Designing a minibinder against a Clostridiaceae phosphoesterase

Target phosphoesterase: MKVAVIADTHLKSMKKPLPRLLYQRLINVDVIFHCGDIQHQDVLSELEGFAPVYAVKGNGDSGDMVTNLPEKCIVELNGYRIGIFHGHGEKGRTVDRAFNSFIHENVDIVIFGHSHQPLLQTKSGILLLNPGSPTVKRREKKYSFILLYLEETLRCEFVLF

Starting binder, 63 residues: GVENMAWRLIVTVVPRGERRVPLPQPQPDDPTPAERAYGRRLIAEFAERNGIEDKSAIRAEPI

A model of the two together, with the target as the first chain:
């Protein structure tokens, strides 16, 4: 099972499309996760053209721009329990807020965003992933997203561009 | 330059209590010395940022 993970697209319209490399790598994915800060419903509609989308609300997602999104969710895919939370909040590091949101939820993987920083860490047997942003790199040298391969061996591909 | 190229960082994450599985070898197109050096730097920076001690779990490939 091949899963795309994106976050922090920050597109207020689809007049500028998502990056061509992202569209190329979305071909034949089974599922897409958007970890929040989407900022326009048309972004989700565009992604739905490739595969089913699971999305959560980020701190930059006002109710009129993107509707009907949970603050967090848990999805089970191919035997993996995956917690999704944007990672926003007032105290601590983004990764710790994401971890703490699922500490009692028996998840295998936590995916999050907010910091725009690609990250892979393991804490208490939980894999913590941030895809960075494909459109807003902030202090990063490159834009990024993740392709996650949910097989007997878990593989994580960070695409940096 | 190599910094403007797109790259893949492929990390194999071992399932609960399982042995490590080696990553696939790079594709047969031979990278240039500059590409190899940049790929090693990407791996080193990613491993340092994420506290990964076993860099053999990480491969870097230009796209």
């Amino acid at each position: 099972m091949k899963v795309a993970v994106i976050a922090d697209t920050h597109l207020k319209s689809m007049k500028k499309p998502l990056p061509r490399l992202l569209y190329q790598r979305l071909i034949n994915v089974d599922v897409i996760f958007h970890c929040g800060d989407i900022q326009h419903q048309d972004v989700l509609s565009e992604l739905e053209g490739f595969a089913p989308v699971y999305a959560v609300k980020g701190n930059g997602d006002s109710g009129d721009m993107v509707t009907n999104l949970p603050e967090k969710c848990i999805v089970e895919l191919n035997g993996y329990r995956i917690g999704i939370f944007h990672g926003h909040g007032e105290k601590g590091r983004t990764v710790d807020r994401a971890f703490n949101s699922f500490i009692h939820e028996n998840v295998d993987i936590v995916i999050f965003g907010h910091s725009h920083q690609p990250l892979l860490q393991t804490k208490s047997g939980i894999l913590l992933l941030n895809p960075g942003s494909p459109t807003v790199k902030r202090r990063e040298k490159k834009y990024s997203f993740i392709l996650l391969y949910l097989e007997e061996t878990l593989r994580c591909e960070f695409v940096l561009f | 330059g190599v910094e403007n190229m797109a790259w893949r960082l492929i990390v194999t994450v071992v399932p609960r209590g399982e042995r490590r599985v080696p990553l696939p070898q790079p594709q047969p197109d031979d990278p240039t010395p500059a590409e190899r050096a940049y790929g090693r730097r990407l791996i080193a920076e990613f491993a340092e940022r994420n506290g990964i001690e076993d860099k053999s779990a990480i491969r870097a490939e230009p796209i």

The binder's first strand pairs with the target strand running from L154 to L160, while its helix lies against target residues Q117 to L120 and the charged loop E140 to K142. Throughout, L21, R25 and all residues numbered above 63 belong to the target, and the others named belong to the binder. Every structure and every effect on binding here comes from computation, with no experiment behind it. Each variant is built on the current lead, the best design so far, which at first is the starting binder.

Variant 1. M5→Q and W7→Y alter residues that hydrogen-bond through their backbones to target K142 and L160, respectively. The variant is predicted to bind about equally well, so the current lead stays. Both bonds persist, probably because they depend little on the side chain.

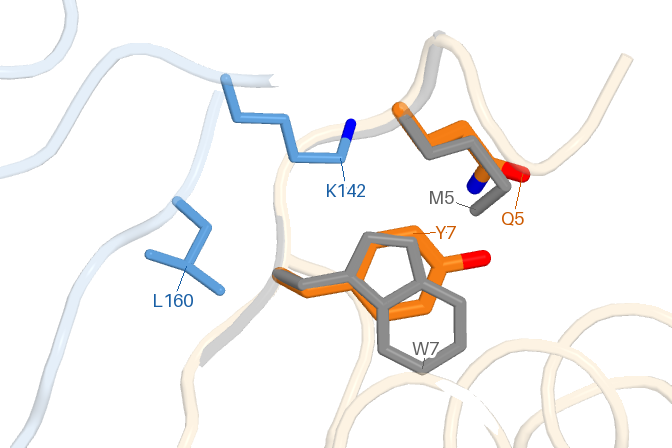
M5→Q and W7→Y beside target K142 and L160, with old side chains in gray, new ones in orange and target residues in blue. These views use one predicted model apiece and draw its polar contacts as dashes; a bond that most other predictions lack is treated as absent in the text.

Variant 2. R8→E and L9→V fall in the first strand, where R8 forms a salt bridge with target E157 near R25, and L9 rests on L160. For predicted binding, the pair is detrimental and is dropped. E8 pairs with R25 but faces the like charge of E157, while V9 keeps its backbone bond to F158 and no longer reaches L160. Either the repulsion or the lost packing could be responsible.

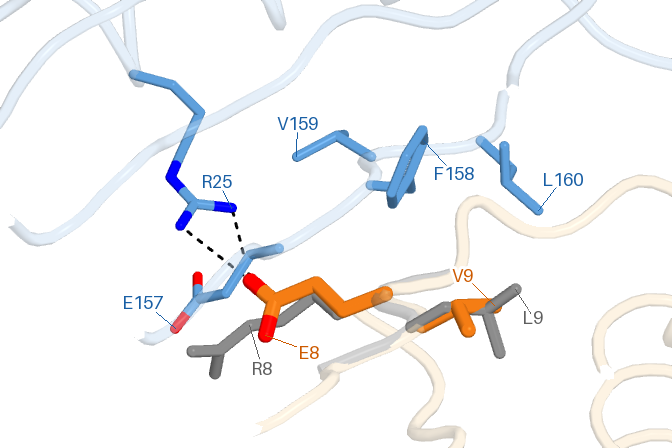
R8→E and L9→V with target R25, E157, F158 and L160.

Variant 3. A6→P changes a loop residue touching target F161, and E45→K reverses a helix charge paired with K141. The variant is expected to bind about as well as the current lead and is not kept. P6 adds contact with target L21, while K45 sets a positive charge beside K141. The effects may cancel, or both may be small.

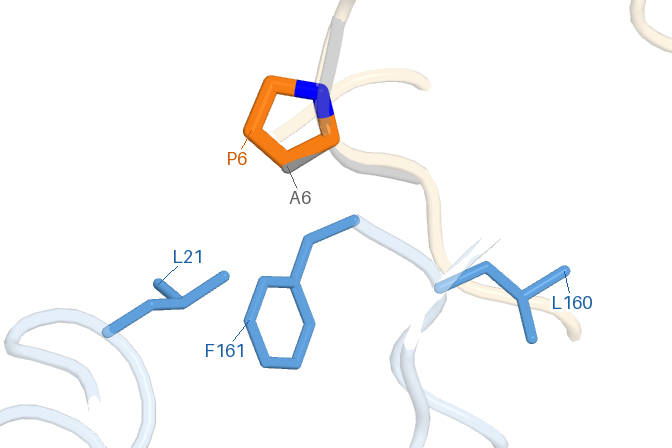
A6→P with target L21, L160 and F161.

Variant 4. Y38→H and N50→Q are both in the helix. Y38 lies against target K142, and N50 touches L119 and L120 while hydrogen-bonding to the L120 backbone. The variant is predicted to bind worse and is set aside. H38 makes no lasting contact. Q50 bonds to the P118 and L120 backbones, but both it and binder F46 lose their packing against L120. An added hydrogen bond may not repay a looser fit.

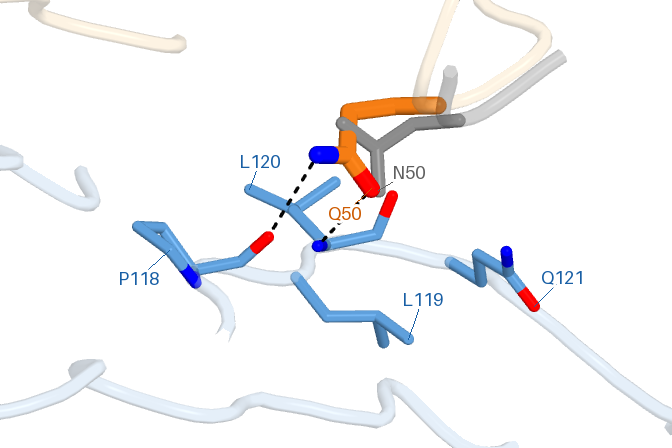
N50→Q with target P118, L119, L120 and Q121.

Variant 5. R16→E and R49→A replace arginines that form salt bridges with target D108 and E140, respectively; R49 also leans on Q117. In the model, the changes are neutral for binding, and the current lead stands. E16 loses touch with the target and A49 only grazes Q121. These bridges seem to contribute little, as is common where water competes for charged groups.

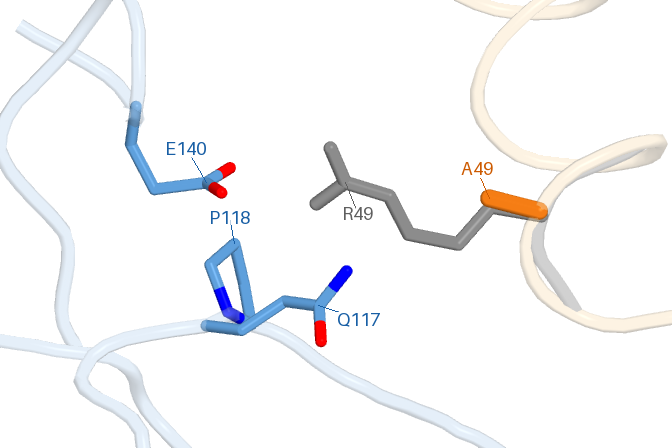
R49→A with target Q117, P118 and E140.

Variant 6. R16→E again replaces the partner of target D108, now alongside I52→V, in a loop that brushes L120. The variant is expected to bind less tightly than the current lead and is dropped. Neither new residue holds a contact. Since R16→E is tolerated in variant 5, suspicion falls on V52, though so faint a lost contact hardly explains the result.

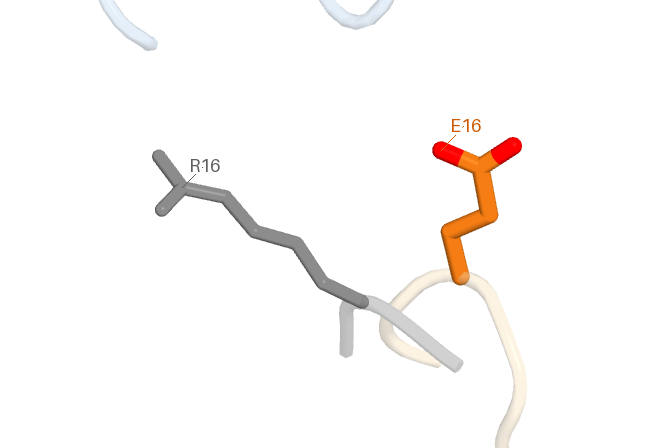
R16→E, with the old binder laid onto the new pose and no target residue near enough to draw.

Variant 7. L9→F and I10→V alter strand neighbours. L9 bonds to the backbone of target F158 and touches L160, while I10 lies against E157. The variant is predicted to bind far worse and is discarded. It cannot be placed reliably on the target, so its contacts are unknown. One possibility is that the bulky ring at position 9 disrupts strand pairing.

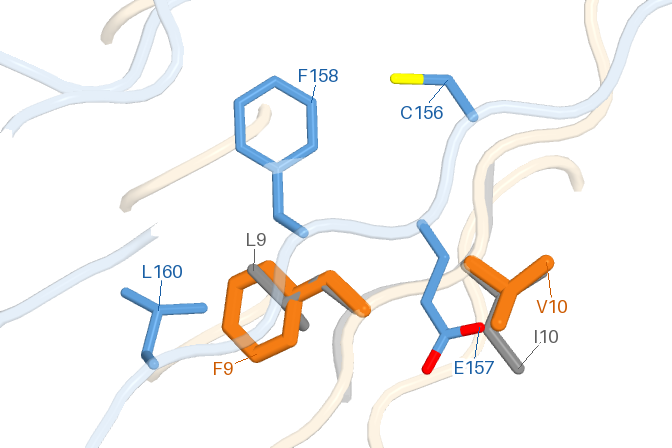
L9→F and I10→V with target C156, E157, F158 and L160.

Variant 8. P15→W enlarges a strand residue touching target T153, and F46→V shrinks a helix residue seated on L120 and F158. As far as modelled binding goes, the pair is strongly detrimental and is not kept. W15 reaches Y80 and D108, but V46 loses contact and binder N50 slips off L119. Removing the ring from that hydrophobic patch is a plausible cause, although W15 may share the blame.

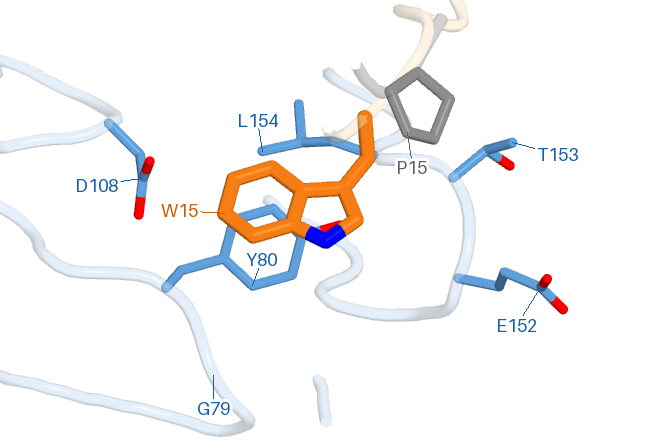
P15→W with target Y80, D108, T153 and L154.

Variant 9. V11→A in the strand and F46→T in the helix trim two side chains that meet at target L120, with F46 also covering F158. The variant is expected to bind far less tightly than the current lead and is discarded. No dependable bound arrangement emerges. Together with variant 8, this suggests that the patch needs substantial nonpolar cover.

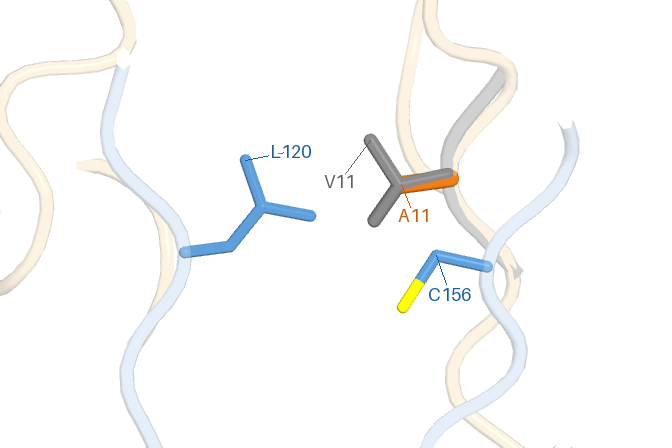
V11→A with target L120 and C156.

Variant 10. E3→W changes a loop residue whose backbone bonds to target K142, and R49→S replaces the arginine touching Q117 and E140. The variant is predicted to bind worse, so the current lead stays. W3 keeps the backbone bond, and S49 skims Q121 much as A49 does in variant 5. The contacts do not explain why this pair fares worse.

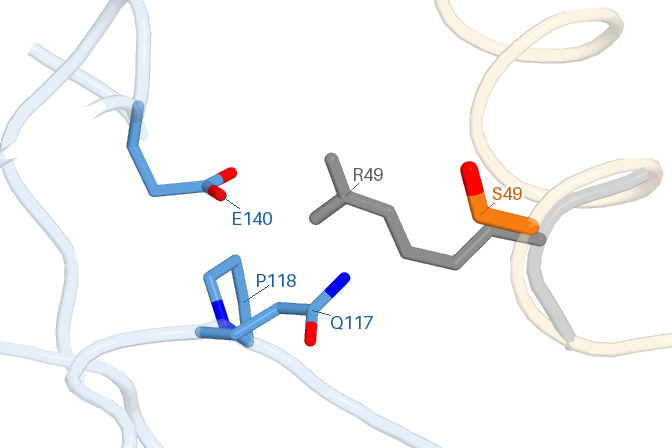
R49→S with target Q117, P118 and E140.

Variant 11. V13→A shortens a strand residue nestled against target L127 and L154, while N50→D puts a charge on the residue bonded to the L120 backbone. For computed binding, the pair is very damaging and is dropped. The model finds no trustworthy placement. Alanine may leave a hydrophobic gap, and aspartate lacks the amide with which asparagine can donate a hydrogen bond.

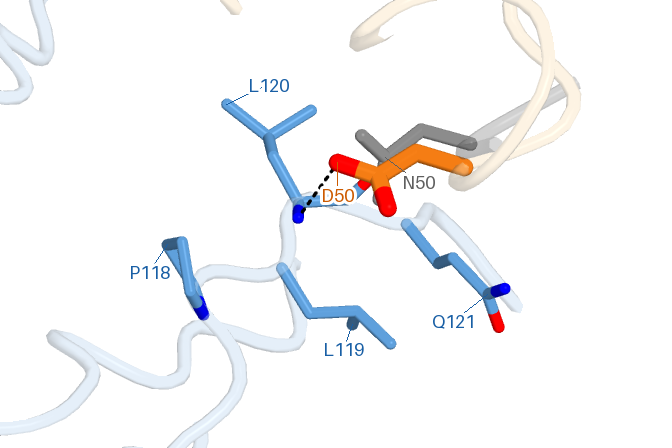
N50→D with target P118, L119, L120 and Q121.

Variant 12. T12→L changes a first-strand residue that only brushes target L154 and R155, and R20→W changes a second-strand residue with no lasting contact. The variant is expected to bind far more tightly and becomes the current lead, carrying both changes forward. L12 lies along R155. W20 settles among Y80, D108, T122, G125, I126, L127 and L154, hydrogen-bonding to the D108 and G125 backbones. Filling this pocket with a large ring probably matters greatly, though neither change is tested alone.

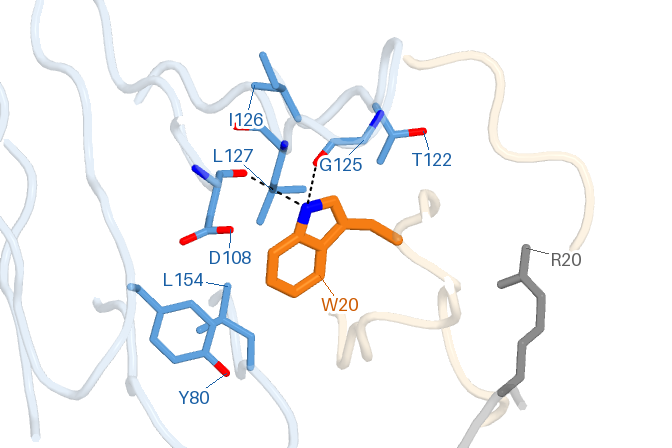
R20→W among target Y80, D108, G125, L127 and L154, with the old binder laid onto the new pose.

Variant 13. V11→F enlarges the residue resting on target L120, and W20→R returns the pocket residue to arginine. The variant is predicted to bind far worse and is set aside. F11 touches both L120 and F158, but R20 leaves the pocket empty and binder E18 loses a backbone bond to G125. This supports a major role for W20, although crowding by F11 cannot be excluded.

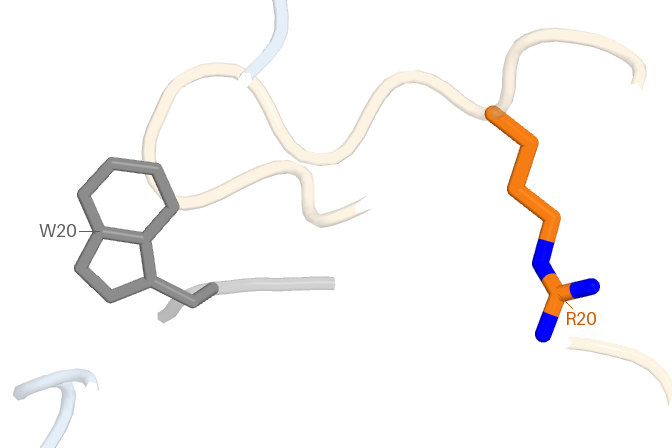
W20→R, with the old binder laid onto the new pose and no target residue close enough to show.

Variant 14. R8→L replaces an arginine paired with target E157 but close to the positive R25 and R155, while V11→T adds a hydroxyl to the residue on L120. For predicted binding, the pair is neutral and is not adopted. L8 rests on V159, and T11 keeps the contacts of valine, whose branched shape it shares. New packing and relief from repulsion may offset the lost salt bridge.

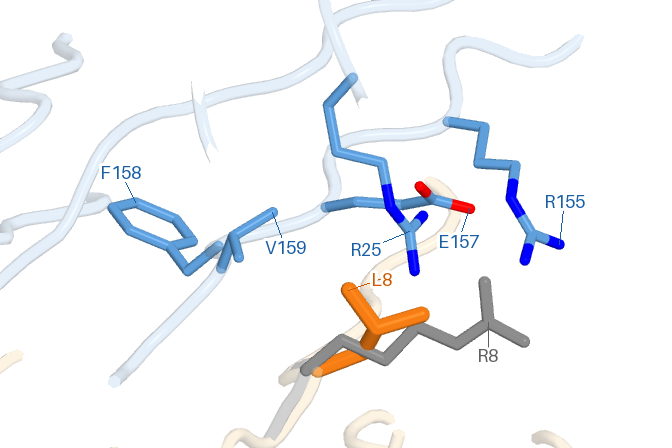
R8→L with target R25, R155, E157 and V159.

Variant 15. L23→F enlarges a loop residue that grazes target T153, and E45→V removes the charge paired with K141. The variant is expected to bind less tightly than the current lead and is dropped. Neither new residue holds a contact, binder W20 loses Y80, and E18 loses its bond to G125. Because variant 3 tolerates losing the same salt bridge, disturbance around the pocket seems the likelier cause.

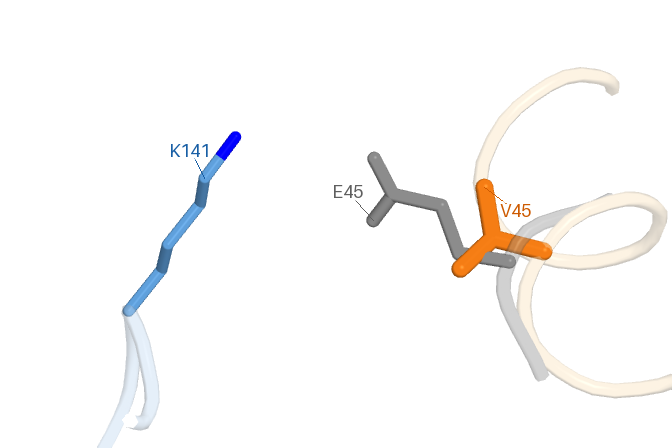
E45→V with target K141.

Variant 16. W7→Y and V14→A sit in the first strand, where W7 pairs with the backbone of target L160 and V14 touches T153. The variant is predicted to bind far worse and is discarded. Y7 keeps its bond, but A14 loses contact. Nearby, binder V13 loses packing on L154, E18 releases G125, and W20 trades Y80 for L120. As W7→Y is tolerated in variant 1, V14 may help hold this region in place.

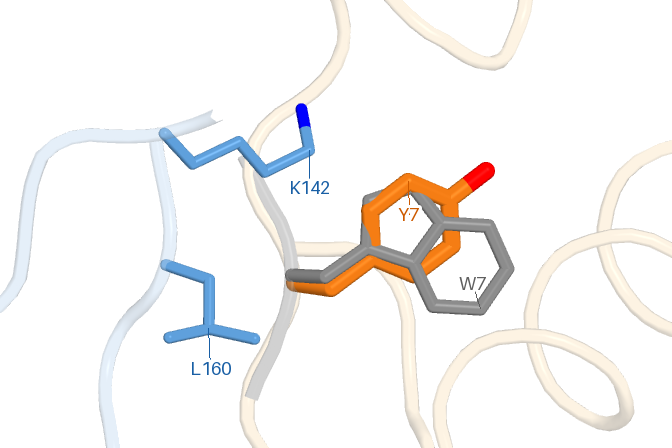
W7→Y with target K142 and L160.

Variant 17. P31→L changes a loop residue with no lasting target contact, and N50→S shortens the helix residue touching L119, L120 and Q121. For modelled binding, the pair is beneficial, and both changes enter the current lead. L31 still makes no contact. S50 keeps its packing and hydrogen bond with L120, while binder F46 gains P118 and L119. The smaller serine may let the helix sit more snugly, but an indirect effect of L31 is also possible.

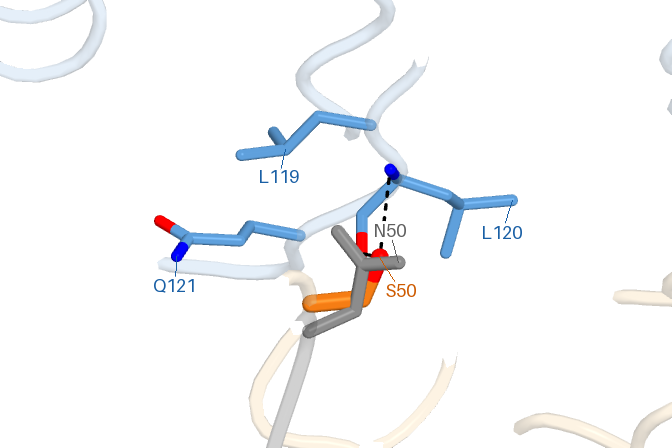
N50→S with target L119, L120 and Q121.

Variant 18. E3→A alters the loop residue bonded to target K142, and V13→L lengthens the strand residue on L127 and L154. The variant is expected to bind about as well as the current lead and is not kept. Both positions retain their backbone bonds, and L13 still touches L127, though its side chain leaves L154. Position 13 appears to accept a somewhat larger aliphatic residue.

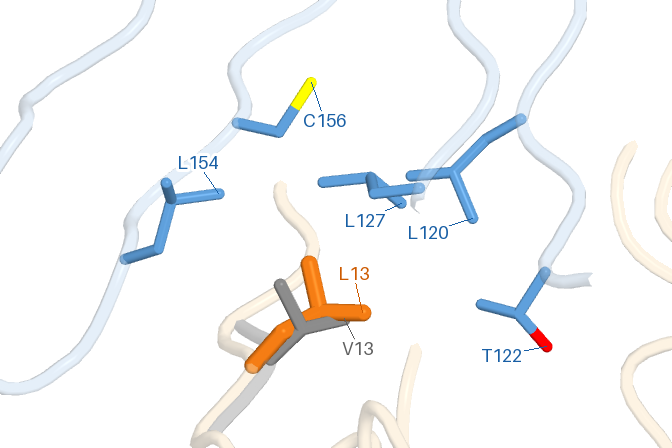
V13→L with target L120, T122, L127 and L154.

The best design overall is variant 17, which carries T12→L, R20→W, P31→L and N50→S. Its interface is modelled with confidence, and it is predicted to bind far better than the starting binder.

Final binder: GVENMAWRLIVLVVPRGERWVPLPQPQPDDLTPAERAYGRRLIAEFAERSGIEDKSAIRAEPI

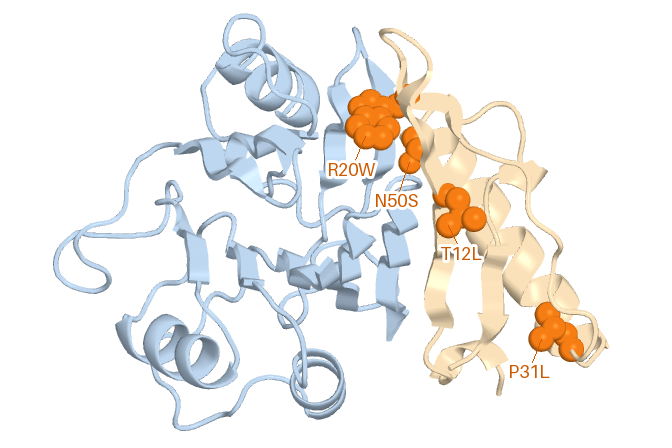
The final complex, with the target in pale blue, the binder in pale orange and the side chains that differ from the start as orange spheres.

The predictions favor a binder that pairs a strand with target L154 to L160 and surrounds that pairing with well-fitted nonpolar side chains. Along this strand, they favor leucine at 9 and 12, a small branched residue at 11, valine or leucine at 13, and valine at 14. Beside it, they favor tryptophan at 20, filling the pocket lined by target Y80, L127 and L154. On the helix, they favor phenylalanine at 46 over target L120 and F158, and a small, uncharged hydrogen-bonding residue at 50. Since changes come in pairs, each preference is an inference.

The salt bridges at binder positions 8, 16, 45 and 49 look more negotiable, as each is lost in some variant without a net predicted cost. The predictions argue against shrinking the side chains that cover the hydrophobic patches, resizing position 9, placing aspartate or glutamine at 50, and removing or unsettling the tryptophan at 20.